# Nanobody variants against an Actinomycetes DUF2218 protein

An arginine projects from a helix of the target, a DUF2218 domain-containing protein from Actinomycetes, and meets acidic, basic and aromatic side chains of the starting nanobody all at once. The rest of the site combines a hydrophobic patch with histidines, further arginines and a loop bearing an aspartate.

Target sequence: MSSVSSVTTERPARYGKQLVGHLGRRAGGEWSAETESGWVQLGDMGRAELTAETDTLVLQVFGPDAETIERLEQVVGRHLVRFGAKDELAVAWVRDDGTPGTEQRFSDPEPVQAG

Starting nanobody: EVQLVESGGGLVQAGGSLRLFCAASGFTFSTFRMAWLRQAPGKRREWVADINGGGTTNYADSVKDRFTISRDNAKNTVSLQMNSLKPEDTAIYFCARDALIDAPGQGEDEDFYDYWGQGTQVTVSS

Backbone model:
């Protein structure tokens, strides 16, 4: 199963490289500046592929079932929106059957006051 | 539905101890890495410790040798034993589930956690 998001940004390769570098620390990944694309292993059961295009970062996640795909969408999307908070990046996913996936937007939790 | 419920917080004097508990339900607990994170007033949420399904642990430097994370896969619980408490340990402590099954490494980055409890307050007075 897979899910795809096309994220509008003026810096697709910068964010793609940043995502691969950060997420790849856990289970591996590689970014190619030559092709402006890369991949990340996301645990045993998941993978992401990232491609920088003109004004667009294309994200794709792969997993064995819908529950895994939802988790992978959230991991990749939350990281991107945090990295791109100043650009107000938003991520919306479309599953391979054409149905909507999850969405991510940057949201800072409010500070918690000590009682 | 995934649920994580923390308990065991309270007020304690510096040098004292507390033990936090997290009751988990709604998922196959034994396969997920679980973590404790904390949020002090005016600060970002901070990773404290994590434990994988097999019992391998990781700790933030600020709590190493003072805190011990453990899990009971039969009871679906994660615990945090906190010894030698300091005023700077004052925070709301959250139990969290890592979104990545069987991924290596420590879960220092909070954006890996897909479910969180409501938190339990720990206050350490001087």
């Amino acid at each position: 199963m897979s899910s795809v998001s096309s994220v509008t940004t003026e810096r697709p390769a910068r964010y793609g490289k940043q995502l691969v570098g950060h997420l790849g620390r856990r289970a591996g990944g590689e970014w190619s500046a030559e092709t402006e694309s890369g991949w990340v292993q996301l645990g045993d059961m998941g993978r992401a592929e990232l491609t920088a295009e003109t004004d667009t970062l294309v994200l794709q996640v792969f997993g064995p079932d819908a529950e895994t795909i939802e988790r992978l969408e959230q991991v990749v999307g939350r990281h991107l929106v945090r990295f791109g908070a100043k650009d107000e990046l938003a991520v919306a996913w479309v599953r391979d059957d054409g149905t909507p996936g999850t969405e991510q937007r940057f949201s800072d939790p409010e500070p918690v006051q000590a009682g | 539905e995934v649920q994580l419920v923390e308990s065991g917080g309270g007020l304690v004097q510096a040098g004292g101890s507390l033990r936090l508990f997290c009751a988990a339900s709604g998922f196959t607990f034994s396969t997920f890495r679980m973590a404790w994170l904390r949020q002090a007033p005016g600060k970002r949420r901070e990773w404290v410790a994590d434990i994988n399904g097999g019992g391998t642990t990781n700790y933030a430097d600020s709590v190493k040798d003072r805190f011990t994370i453990s899990r009971d896969n039969a009871k679906n619980t994660v615990s945090l034993q906190m010894n030698s408490l300091k005023p700077e340990d004052t925070a709301i402590y959250f139990c969290a589930r890592d979104a990545l099954i069987d991924a290596p490494g420590q879960g220092e980055d909070e954006d890996f956690y897909d479910y969180w409890g409501q938190g339990t307050q720990v206050t350490v007075s001087s």

All structures and binding outcomes here come from prediction, not measurement. Residues are numbered sequentially along each chain, not by an antibody scheme, which makes that arginine R26. Each mutant is compared with the parent sequence, the best design at that point, and a change is carried forward only where stated.

## 1. F112V

Binder F112, in CDR3, rests against target L23, R26, V75 and H79. With valine there, the mutant scores below the parent sequence. No reliable pose emerges, but valine is probably too short to span the surface that the ring covers.

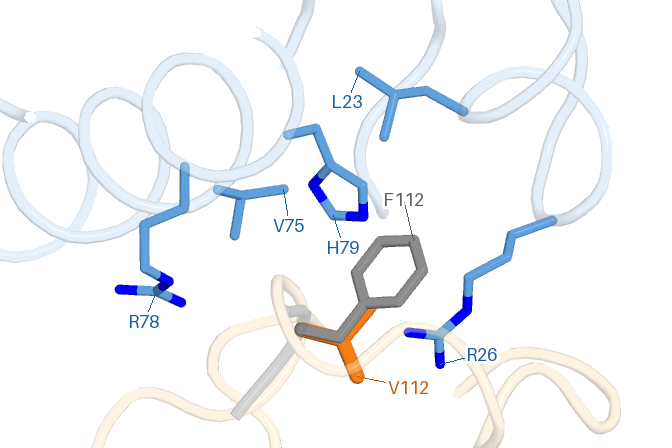
F112V laid onto the parent's pose, with the old side chain gray, the new one orange and target L23, R26, V75, R78 and H79 blue. These views use one predicted model apiece and draw its polar contacts as dashes; the text goes by what most predictions agree on, which may be fewer bonds.

## 2. F32I

In CDR1, F32 lies against target R71. Changing it to isoleucine is predicted to weaken binding. The mutant's placement is uncertain, though a flat ring may suit the arginine better than a branched side chain does.

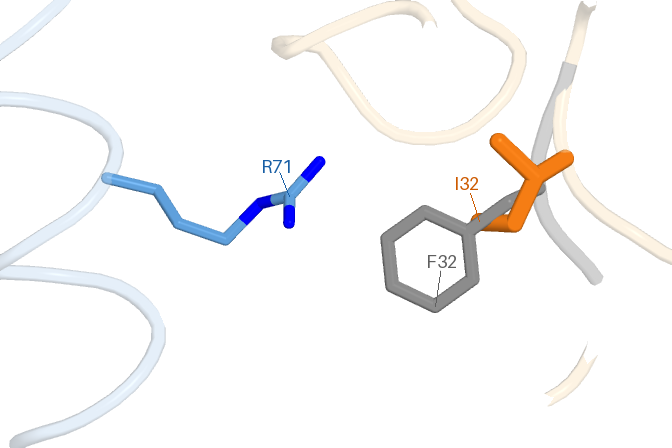
F32I beside target R71.

## 3. F112W

Tryptophan replaces the phenylalanine that contacts target L23, R26, V75 and H79. This mutant far outperforms the parent sequence in silico, and F112W is carried forward. W112 keeps those partners and also reaches target L42, while binder E110 settles against target R82. The larger ring likely fills this partly hydrophobic surface more completely, consistent with the order of valine, phenylalanine and tryptophan.

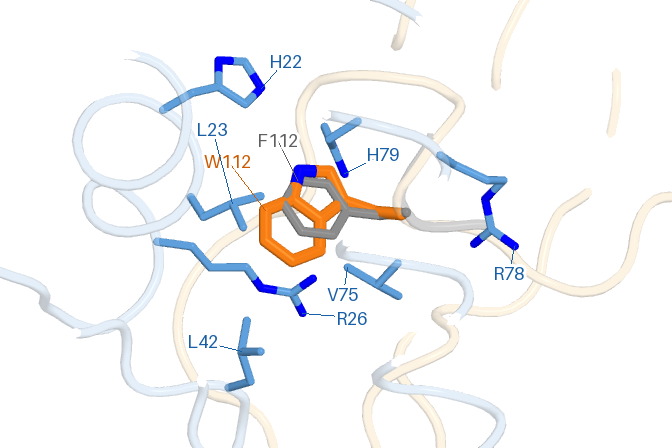
F112W among target H22, L23, R26, L42, V75, R78 and H79.

## 4. A99Y

In the new parent sequence, CDR3 residue A99 only grazes target R71, V75 and R78. The tyrosine mutant comes out far behind in the prediction. Y99 presses on target R71, Q74 and V75, but binder E110 loses its salt bridge to target R82, and binder D111 its backbone hydrogen bond with target R78. Other salt bridges form, yet the added bulk appears to disturb the loop's fit.

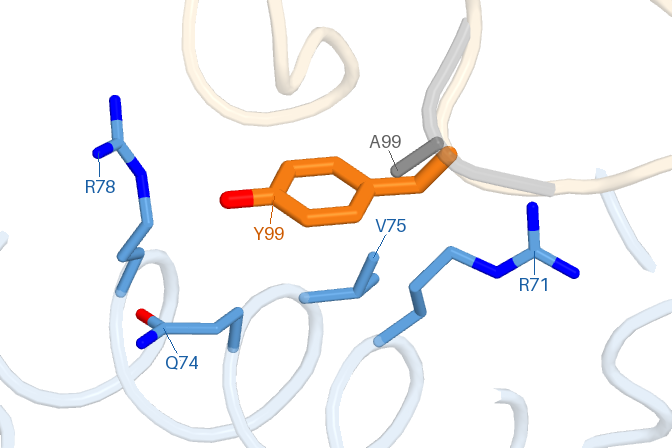
A99Y with target R71, Q74, V75 and R78.

## 5. R33D

R33 of CDR1 sits close to target R26, another positive charge. Reversing its charge with aspartate is predicted to weaken binding sharply. The complex cannot be modelled with confidence, so contacts offer no explanation. R33 may help to support the binder's own loops.

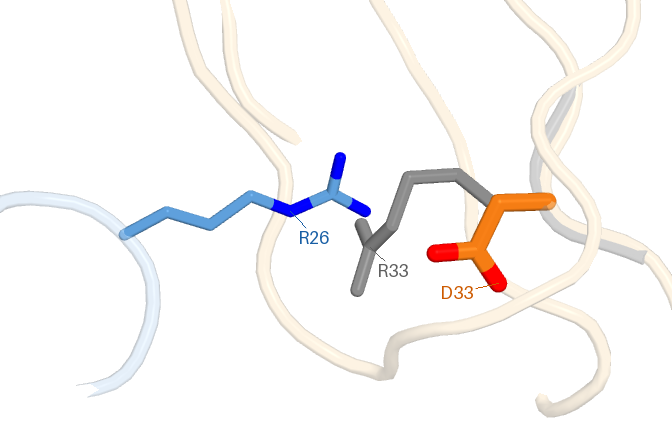
R33D laid onto the parent's pose, near target R26.

## 6. L100F

L100 in CDR3 leans on L42 in a target strand. With phenylalanine, the mutant scores far below the parent sequence. The ring touches target L42, M45, R71, L72 and V75, while binder I101 comes away from R71. The wider contact does not explain the loss; perhaps the ring is too bulky to fit without strain.

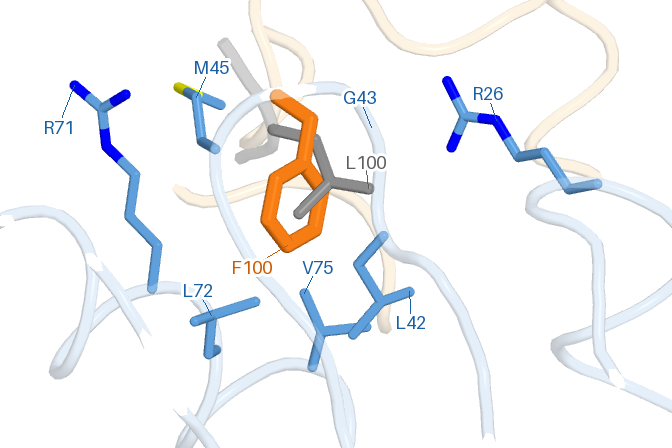
L100F amid target R26, L42, G43, M45, R71, L72 and V75.

## 7. D102N

Asparagine replaces CDR3 residue D102, which lies near the similarly charged target D44. The prediction is essentially unchanged, and the parent sequence stays. N102 just brushes D44, and binder I101 gains contact with target M45. Removing the charge alone seems to be worth little.

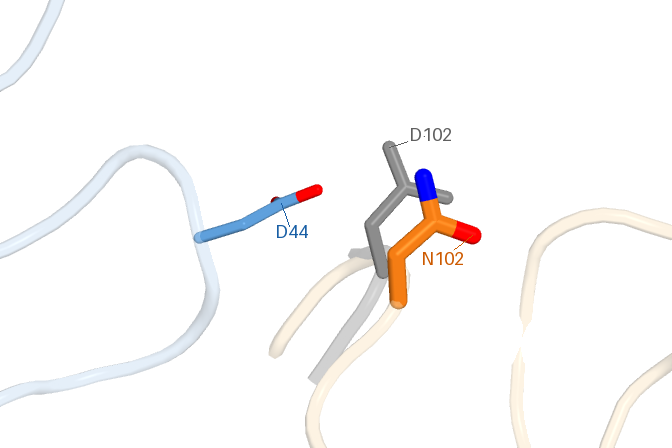
D102N next to target D44.

## 8. L100Q

Binder L100, which touches target L42, becomes glutamine. The mutant underperforms by a wide margin in silico. Q100 hydrogen-bonds to target R26 and the L42 backbone and touches M45, but the pose shifts and binder P104 loses its backbone hydrogen bond to R26. The new polar bonds apparently cannot replace a well-fitted hydrophobic side chain.

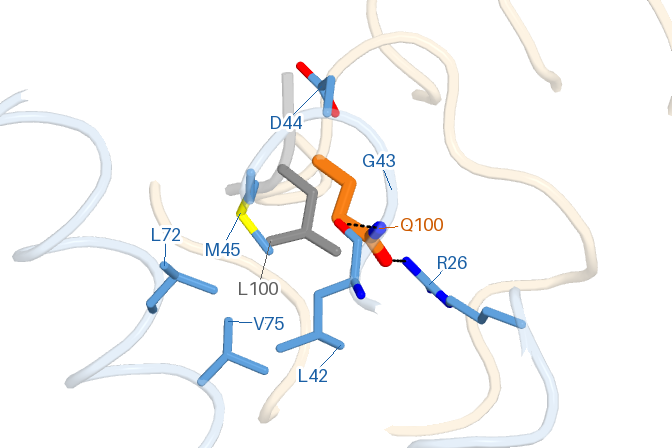
L100Q with target R26, L42, G43, D44, M45, L72 and V75.

## 9. Y113W

Y113 of CDR3 makes a backbone hydrogen bond with target R78. Tryptophan here puts the mutant far behind in the prediction. There is no trustworthy pose to interpret. Since the parent's contact runs through the backbone, the tyrosine ring may matter mainly for the shape of CDR3.

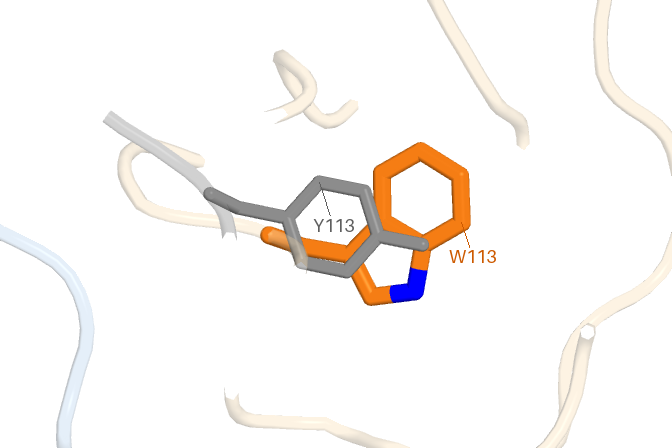
Y113W, with no target residue near enough to be drawn.

## 10. D111Y

CDR3 residue D111 lies along target R78, H79 and R82, with a backbone hydrogen bond to R78 and a salt bridge to R82. Changing it to tyrosine is predicted to strengthen binding, and D111Y joins the parent sequence.

Y111 gives up the salt bridge but keeps the packing and hydrogen bond. Binder A99 gains a backbone hydrogen bond to target R71, while binder E110 and W112 let go of target R82 and L42, respectively. A broad ring against arginine and histidine side chains may be worth more here than a negative charge.

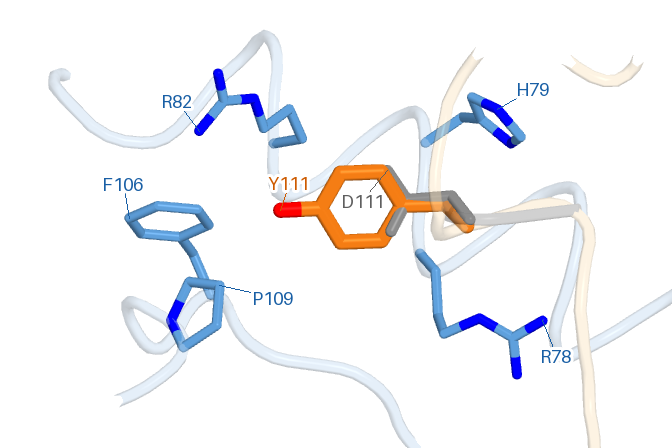
D111Y with target R78, H79, R82, F106 and P109.

## 11. L100I

Isoleucine takes the place of binder L100, the partner of target L42. The mutant scores about level with the parent sequence, so leucine is retained. I100 touches target L42 and V75. Together with the phenylalanine and glutamine mutants, this suggests a preference for a medium-sized aliphatic side chain.

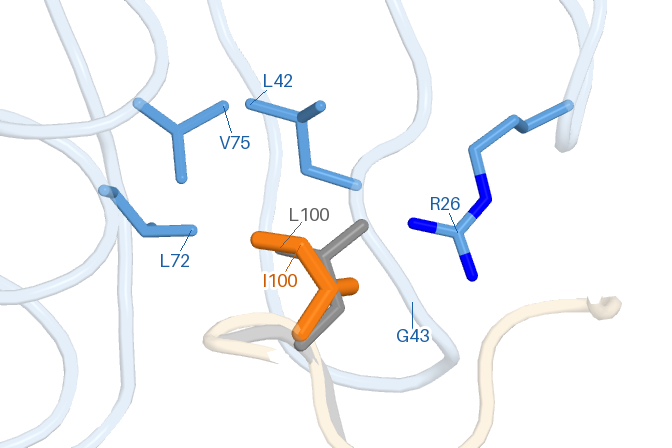
L100I among target R26, L42, G43, L72 and V75.

## 12. I101R

In CDR3, I101 rests on target R71. The arginine mutant falls far below the parent sequence in the prediction. R101 forms a salt bridge with target D44, but the binder shifts, and its F32 and A99 lose their packing and hydrogen bond, respectively, with R71. The new charge pair probably costs more in overall fit than it returns.

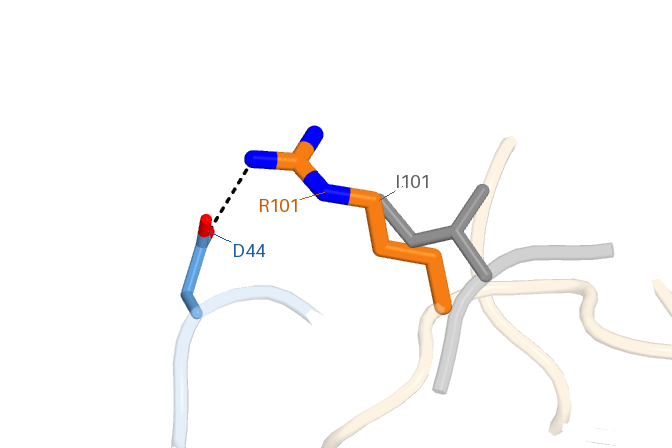
I101R near target D44, with the parent laid onto the mutant's pose.

## 13. D98E

D98 of CDR3 forms a salt bridge with target R26. Lengthening it to glutamate is predicted to weaken binding greatly. The bridge survives, but binder L100 now meets target R71, L72 and V75, and binder Y111 loses its backbone hydrogen bond to target R78. The extra methylene likely forces the loop to adjust, so reach seems to matter even when charge is preserved.

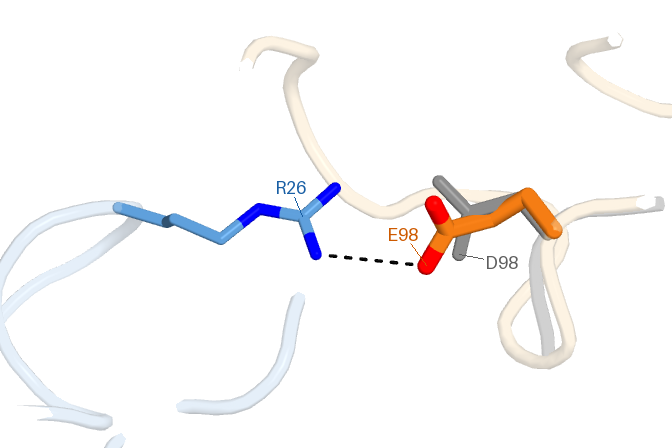
D98E beside target R26.

## 14. G107Y

G107 in CDR3 makes only glancing contact with target R26. With tyrosine there, the mutant heavily underperforms the parent sequence in silico. Y107 and binder L100 both come to lie against R26, and no contact loss accounts for the result. The loop may need a backbone conformation that favors glycine.

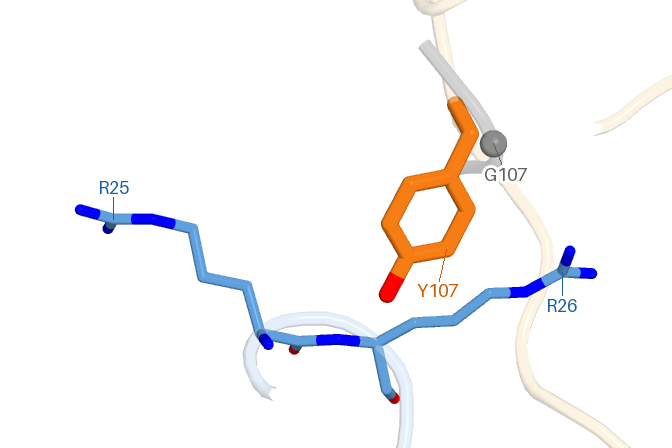
G107Y with target R25 and R26.

## 15. D102G

Binder D102 now touches target D44, like charge against like. The glycine mutant comes out ahead in the prediction, and the change is kept. G102 only skims target G43 and D44, while binder I101 leaves target R71 and forms a backbone-to-backbone hydrogen bond with D44. Asparagine makes little difference in an earlier parent sequence, so glycine's small size or flexibility probably counts for more than the loss of charge.

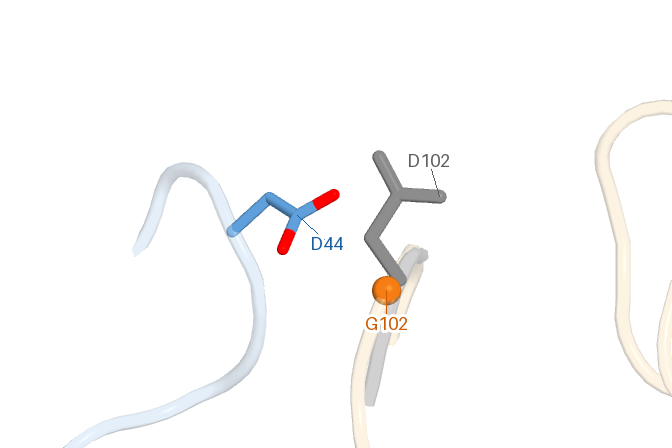
D102G next to target D44.

## The final design and what the target favors

The best design overall carries D102G, D111Y and F112W, and it far outperforms the starting nanobody in silico.

Final sequence: EVQLVESGGGLVQAGGSLRLFCAASGFTFSTFRMAWLRQAPGKRREWVADINGGGTTNYADSVKDRFTISRDNAKNTVSLQMNSLKPEDTAIYFCARDALIGAPGQGEDEYWYDYWGQGTQVTVSS

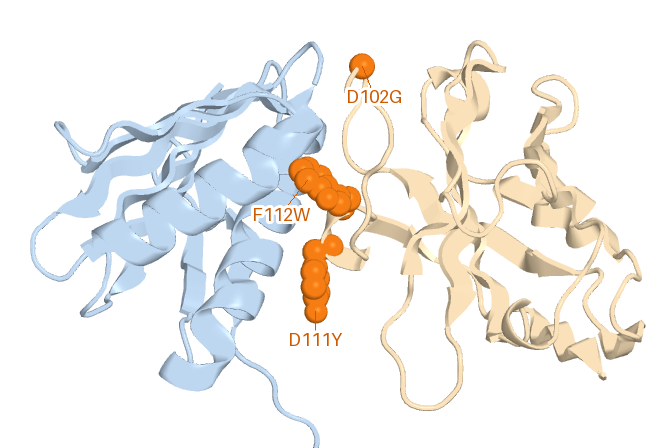
The final complex, with the target pale blue, the binder pale orange and the side chains that differ from the start as orange spheres.

CDR3 carries most of the modelled interface. The predictions favor large aromatics against the target helices: tryptophan at binder position 112, over L23, R26, V75 and H79, and tyrosine at 111, along R78, H79 and R82. They also favor aspartate at 98 to pair with target R26, leucine or isoleucine at 100 against target L42, and phenylalanine at CDR1 position 32 against target R71.

Around these anchors, small residues fare best among those tried: alanine at 99 and glycine at 102 and 107. Binder I101, which ends up bonded to the backbone of target D44 and resting on M45, is best retained, as are binder R33 and Y113.

The predictions argue against aromatic bulk at 99, 100 or 107, a polar side chain at 100 and a small one at 112. They also caution against designing by charge alone, since both an acid at 33 near target R26 and an arginine at 101 near target D44 are predicted to weaken binding greatly.